User: A phenylalanine sits on a loop of my target, at a site otherwise rich in arginine. The target is a MarR family winged helix-turn-helix transcriptional regulator from Nocardioides, and the starting design is an 83-residue minibinder.

Target: MVNEVVARDAAIEELTTALLSTTRTLRSLSQREVIKVEGLRRADIPLLRQLAEHGPLRPGTIAERLFVGPSVVSRQLTTLVADGLVTRRSDPADARADLIDITAHGRDRLSSLWSGFVDHVGTRMDAWAEPDLTTLVRLLTDLNHSLNPAVPSTELEGTA

Starting design: MSYLEAFKENGPEASLDAFILYLSSAEPYLAWEALVDDGSPEESVKEQKEYAKKHAKKKAKKLGVPEEEYDELFEVFKEEMRQ

A model of the two together, with the target as the first chain:
Amino acid sequence: MVNEVVARDAAIEELTTALLSTTRTLRSLSQREVIKVEGLRRADIPLLRQLAEHGPLRPGTIAERLFVGPSVVSRQLTTLVADGLVTRRSDPADARADLIDITAHGRDRLSSLWSGFVDHVGTRMDAWAEPDLTTLVRLLTDLNHSLNPAVPSTELEGTA
Amino acid sequence: MSYLEAFKENGPEASLDAFILYLSSAEPYLAWEALVDDGSPEESVKEQKEYAKKHAKKKAKKLGVPEEEYDELFEVFKEEMRQ
Repeated sequence: MVNEVVARDAAIEELTTALLSTTRTLRSLSQREVIKVEGLRRADIPLLRQLAEHGPLRPGTIAERLFVGPSVVSRQLTTLVADGLVTRRSDPADARADLIDITAHGRDRLSSLWSGFVDHVGTRMDAWAEPDLTTLVRLLTDLNHSLNPAVPSTELEGTA
Repeated sequence: MSYLEAFKENGPEASLDAFILYLSSAEPYLAWEALVDDGSPEESVKEQKEYAKKHAKKKAKKLGVPEEEYDELFEVFKEEMRQ
């Protein structure tokens, strides 16, 4: 009984250490292993992802979520509009504010980036048997549900 | 042992607080590095670097890091991110 509690606590500690180390590794991989895609700059990728995932956003919201200075975001957006990767429109709720949205061209560039990254990860996982990959995906999915303090509106999706 | 000493000896895995500080301070610096690598205008590079320093100082203060350690700690963070 007591020995089982100690072993469980040790396993949780090891898991915590492994999760933190994995997070750092993934960040480093993402930053150092730049997957080049024509027409994309490294600084613009997180901005385009935010728009693709969360829809039209105000420039201030973009700056807050990306930890980028507001003036820096403003300059990025000017370039992205000129390159046809995003659009800028008046916010229907407040004509003094702008809404930024990703274009089909921007989404295509992100899709190319994602495909390249998946291929890159795949080459690093060549030694892994397919069942182990499947198990890892399941375990990570379960872990994310256990650690996620906010549950998506699955109640709406589940009742459909 | 000071926060700086623990981080320098053991890296971001030294403690959860050290790792949280590393990650939360890293995001603005990673954005700065991307601007540098892209050859972005000097204004944007400089403004983002100052923004990152301000953000990191705010977080370090909340975690109780002594102010005299800020500059060296941020250089160690920057070096750690390049590995």

Model: That is the target's F67. Every structure and binding change here is computed by a model, not measured.

User: The first round combines P12F, E27H and E43Q. The binder's P12 grazes the target's R24, E27 pairs with its R27 and rests on F67, and E43 pairs with its R75. Say whether this raises binding.

Model: It doesn't; predicted binding falls sharply, and the model cannot place the binder reliably. Removing two acids from an arginine-rich interface may hurt, but no mutation is tested alone.

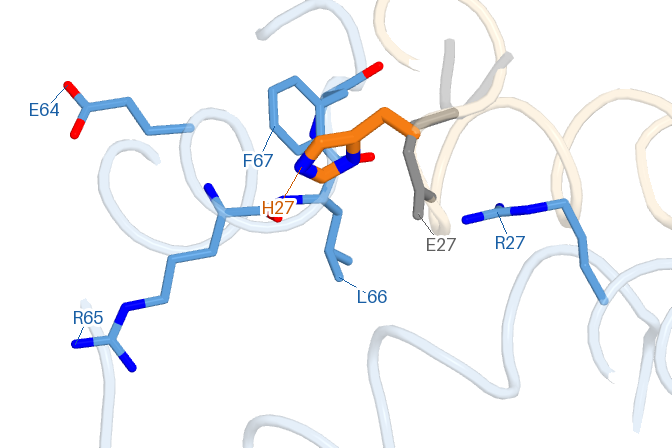
E27H, overlaid on the earlier pose near the target's R27 and F67, with the old side chain gray, the new one orange and target residues blue. Each close-up shows one of several predicted models, with close polar atoms joined by dashes; a bond that most other predictions lack is treated as absent in the text.

User: Do E27Y, A34P and E80R compromise binding? Besides E27's contacts, A34 lies against the target's R42 and A43, and E80 forms a salt bridge with its R24.

Model: Yes, severely in the prediction, and the binder's position is again uncertain. Proline could disrupt helix 2, and the new arginine could repel the target's R24.

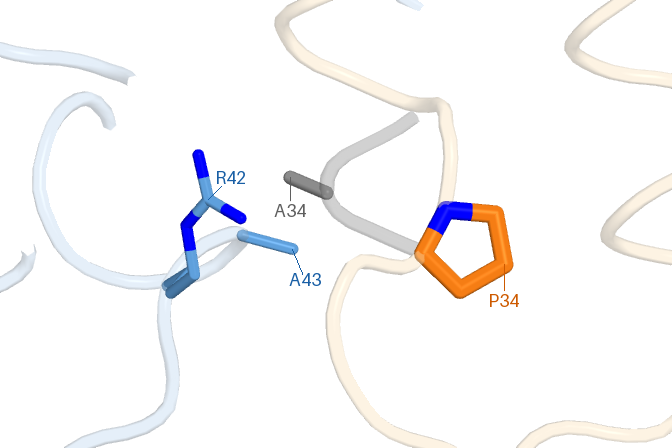
A34P, overlaid on the earlier pose beside the target's R42 and A43.

User: F19, in helix 2, touches the target's L20. Is F19M worse at binding?

Model: No, they're predicted to be comparable. Methionine also reaches L20, so either hydrophobic side chain seems adequate. The starting design stays.

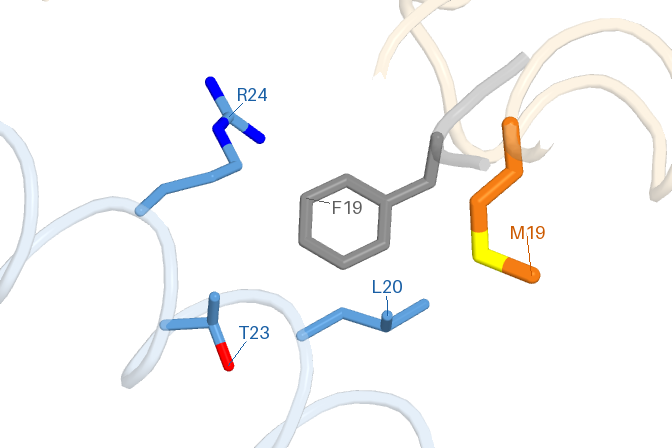
F19M beside the target's L20, T23 and R24.

User: D38 sits against the target's R41 and R42 and hydrogen-bonds to the backbone of R42 and A43. Give me a call on D38H with E43F, which replaces a partner of the target's R75.

Model: Cut; modelled binding is far worse, with no dependable placement. A small carboxylate suits backbone NH groups flanked by arginines, and histidine probably imitates it poorly, though E43F could also be responsible.

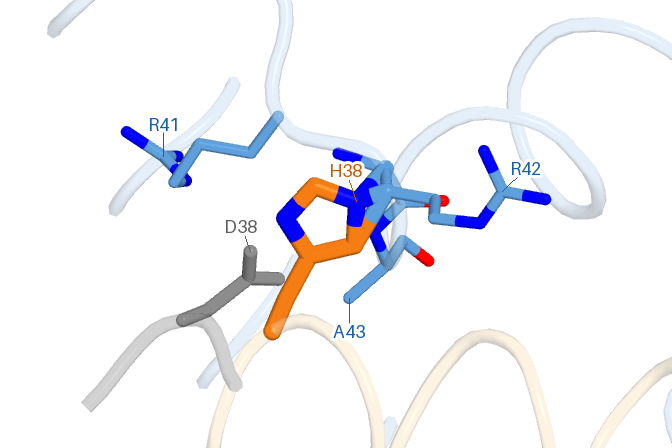
D38H beside the target's R41, R42 and A43.

User: What do L30D, D37A and Y51L do to affinity? L30 touches the target's R27 and Q31, D37 pairs with its R42, and Y51 covers its F67, V68 and G69.

Model: They raise predicted affinity, making this the best design so far. D30 forms a salt bridge with the target's R27, A37 only brushes R42, and L51 keeps the F67 contact. The binder's E47 also gains contacts with the target's G69 and S71. The new charge pair or a closer fit against the loop may help, but the credit is shared.

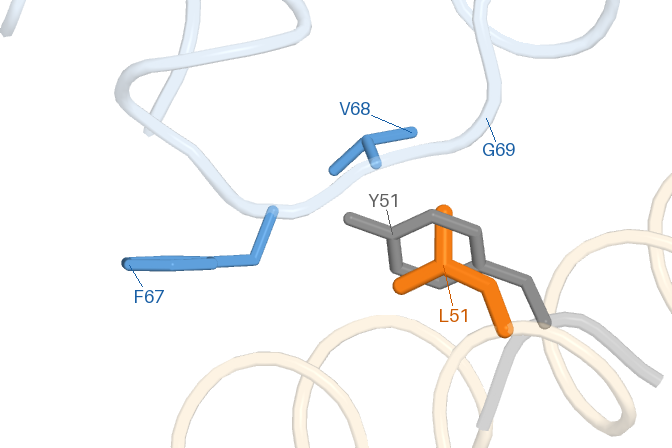
Y51L beside the target's F67, V68 and G69.

User: E47, in helix 3, now touches the target's G69, S71 and V72, hydrogen-bonds to the S71 backbone and pairs with R75. Does E47Y make the binder stick better?

Model: No, computed binding is much worse. Of those partners, tyrosine keeps only G69. Glutamate's ability to reach both the backbone and the arginine probably matters, and new contacts elsewhere don't compensate.

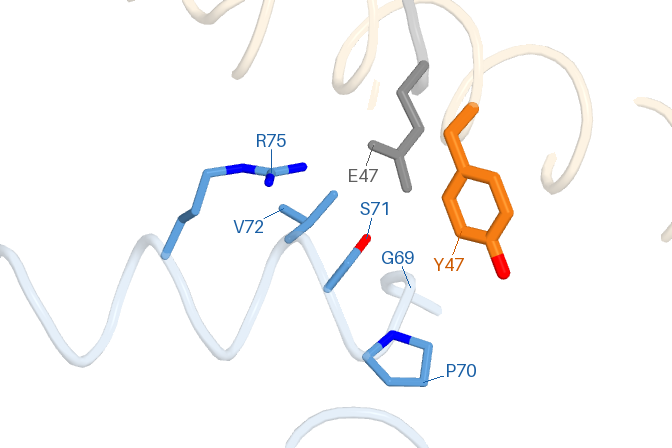
E47Y beside the target's G69, S71, V72 and R75.

User: Y3, in helix 1, has no lasting target contact, and E27 now touches only the target's F67. Say whether Y3F with E27K raises binding.

Model: It does in the prediction, and both carry forward. F3 stays off the interface, while K27 still lies on F67, presumably through its hydrocarbon stem. The contacts don't explain the gain or show which mutation provides it.

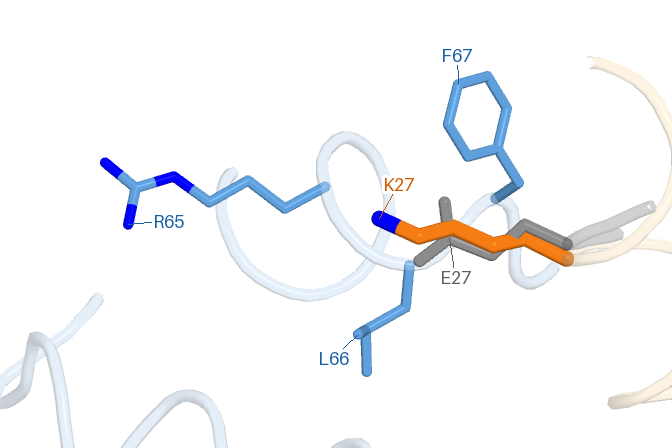
E27K beside the target's R65, L66 and F67.

User: The binder's L23 just grazes the target's T23. Does L23F compromise binding relative to the best design so far?

Model: No, it's predicted to match it. The ring meets T23 more fully, while the binder's P12 loses the target's L20, so the changes may cancel. Leucine stays.

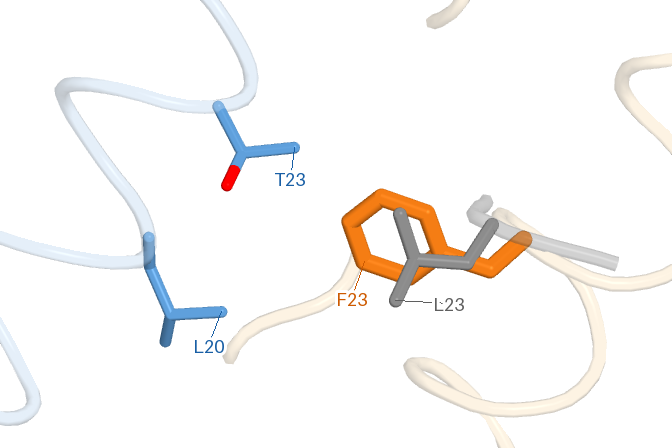
L23F beside the target's L20 and T23.

User: A37 now rests on the target's R42, D38 holds the R42 and A43 backbone, and M81 contacts the target's R27 by packing and a backbone hydrogen bond. Is the A37Q, D38E, M81S variant worse?

Model: Yes, far worse in the model. Q37 hydrogen-bonds to R42, but E38 keeps only A43, and S81 hardly reaches the target's R27 or Q31. Glutamate may be too long for the aspartate's niche, although losing methionine could matter too.

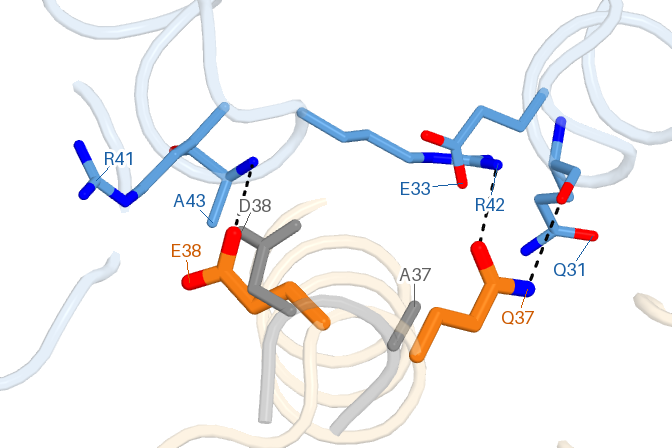
D38E and A37Q near the target's Q31, R41, R42 and A43.

User: Q48 hydrogen-bonds to the backbone of the target's F67 and G69 and touches V68, while A37 rests on its R42. Keep or cut A37T with Q48E?

Model: Cut; predicted binding drops steeply. T37 still touches R42, but E48 bonds only to G69, and the binder's E47 loses its bond to the S71 backbone. Glutamine both donates and accepts hydrogen bonds, whereas charged glutamate only accepts, which plausibly loosens the hold on this loop.

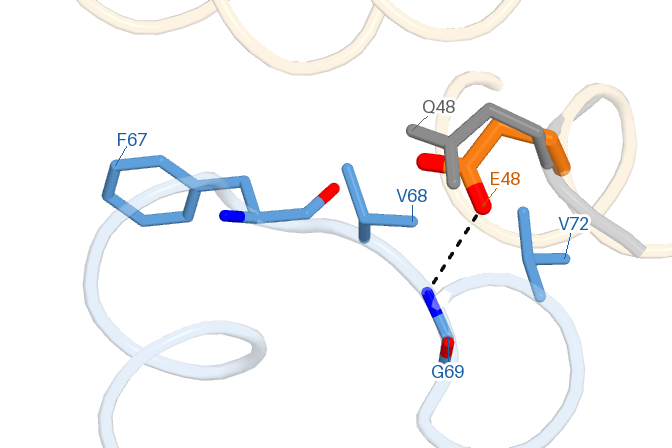
Q48E beside the target's F67, V68, G69 and V72.

User: The binder's K27 leans on the target's F67. What does K27M do to affinity?

Model: It leaves predicted affinity about level, so lysine stays. Methionine touches F67 and adds the target's L66, which suggests that a positive charge isn't essential here.

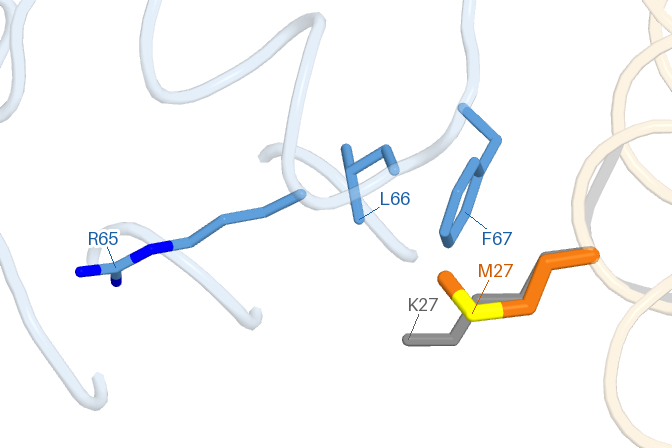
K27M beside the target's R65, L66 and F67.

User: D38 bonds to the target's backbone at R42 and A43, and Q48 at F67 and G69. Do D38I and Q48S make the binder stick better?

Model: No, modelled binding is much weaker, and no trustworthy arrangement emerges. Isoleucine's side chain cannot hydrogen-bond, and serine is probably too short to replace glutamine, so both anchors may be lost.

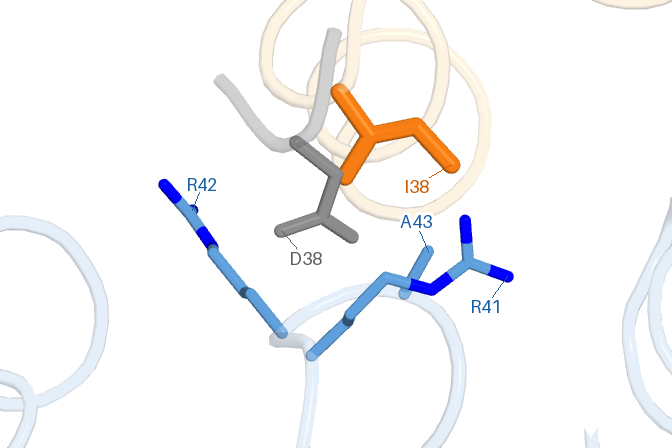
D38I beside the target's R41, R42 and A43.

User: A56, in helix 3, makes no consistent contact with the target. Say whether A56F raises binding.

Model: It does, by prediction, giving a new best design so far. F56 has no stable target contact either, and A37 loses the target's R42, so the contacts offer no explanation. The ring might improve packing within the binder, but that is a guess.

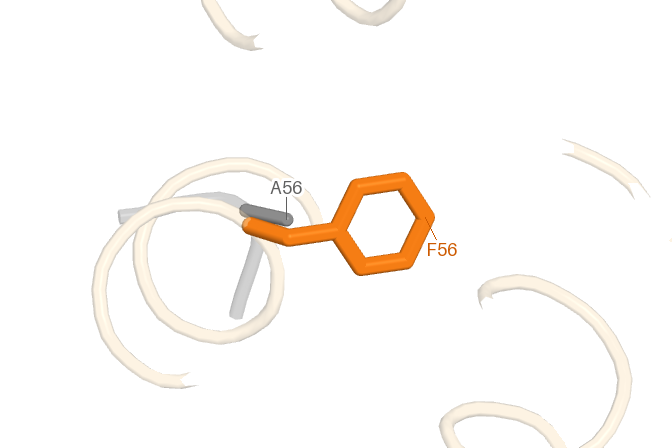
A56F, with no target residue close enough to be drawn.

User: With F56 in place, L23 still only skims the target's T23. Does L23F compromise binding now?

Model: No, the predictions are about even. The ring touches the target's L20 and T23, but extra contact here apparently adds little, and leucine is retained.

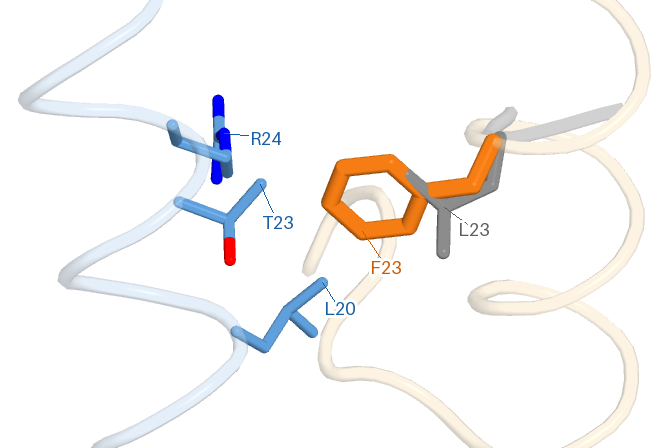
L23F beside the target's L20, T23 and R24.

User: Y22 lies on the target's R24 and hydrogen-bonds to its R27, A34 sits against its R42 and A43, and S44 hydrogen-bonds to its R75. Is the Y22L, A34L, S44A variant worse?

Model: Yes, predicted binding is far worse. L22 and A44 lose those hydrogen bonds and scarcely reach the target, and the binder's E13 loses its salt bridge to R24. L34 adds the target's Q31. The lost polar contacts are a likely cause, though crowding at position 34 is possible.

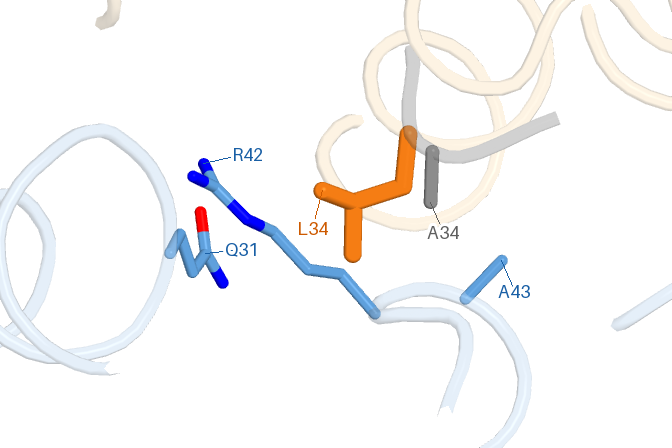
A34L beside the target's Q31, R42 and A43.

User: E13 pairs with the target's R24, A34 touches its R42 and A43, and E47 spans its G69, S71, V72 and R75. What's your call on E13F, A34P and E47D?

Model: Cut; computed binding worsens greatly. F13 trades its salt bridge for the target's L20 and S21, and P34 keeps its neighbours but may strain the helix. D47 still bonds to S71 and pairs with R75, yet loses the S71 backbone bond and the packing, perhaps because it is shorter. Any of these could contribute.

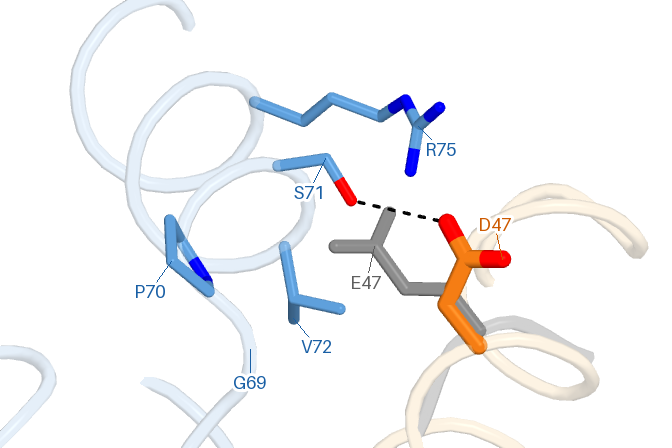
E47D beside the target's G69, S71, V72 and R75.

User: Which design comes out best, and what does this target want?

Model: The best carries Y3F, E27K, L30D, D37A, Y51L and A56F. It is predicted to bind far better than the start, with a confidently modelled interface.

Final design: MSFLEAFKENGPEASLDAFILYLSSAKPYDAWEALVADGSPEESVKEQKELAKKHFKKKAKKLGVPEEEYDELFEVFKEEMRQ

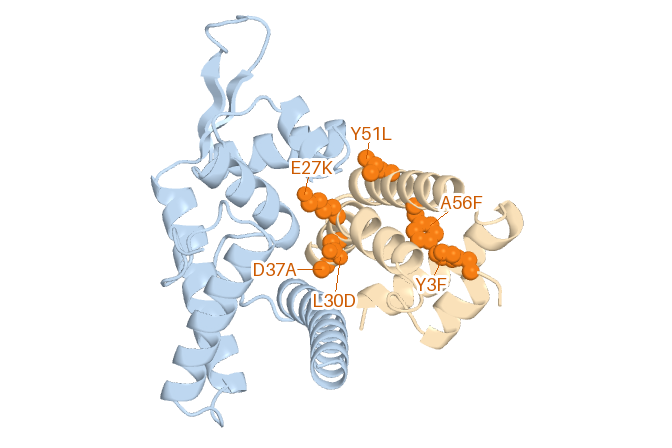
The final complex, with the target pale blue, the binder pale orange and side chains that differ from the start as orange spheres.

The predictions favor acids facing the target's arginines: binder E13 and E80 at R24, D30 at R27, and E43 and E47 at R75, supported by hydrogen bonds from Y22 and S44. They also favor side chains sized to reach the target's backbone: aspartate at 38, glutamate at 47 and glutamine at 48.

Around the target's F67 and V68, the binder's K27, P28, L51 and H55 supply packing, while A34 and L35 meet the target's A43. Binder positions 19, 23 and 27 tolerate the hydrophobic swaps tried, and phenylalanine at 56 helps without a direct contact.

The predictions argue against tyrosine at 47, replacing D38, E43 or Q48, and proline at 34. Only the first is tested alone, so the other warnings are less certain.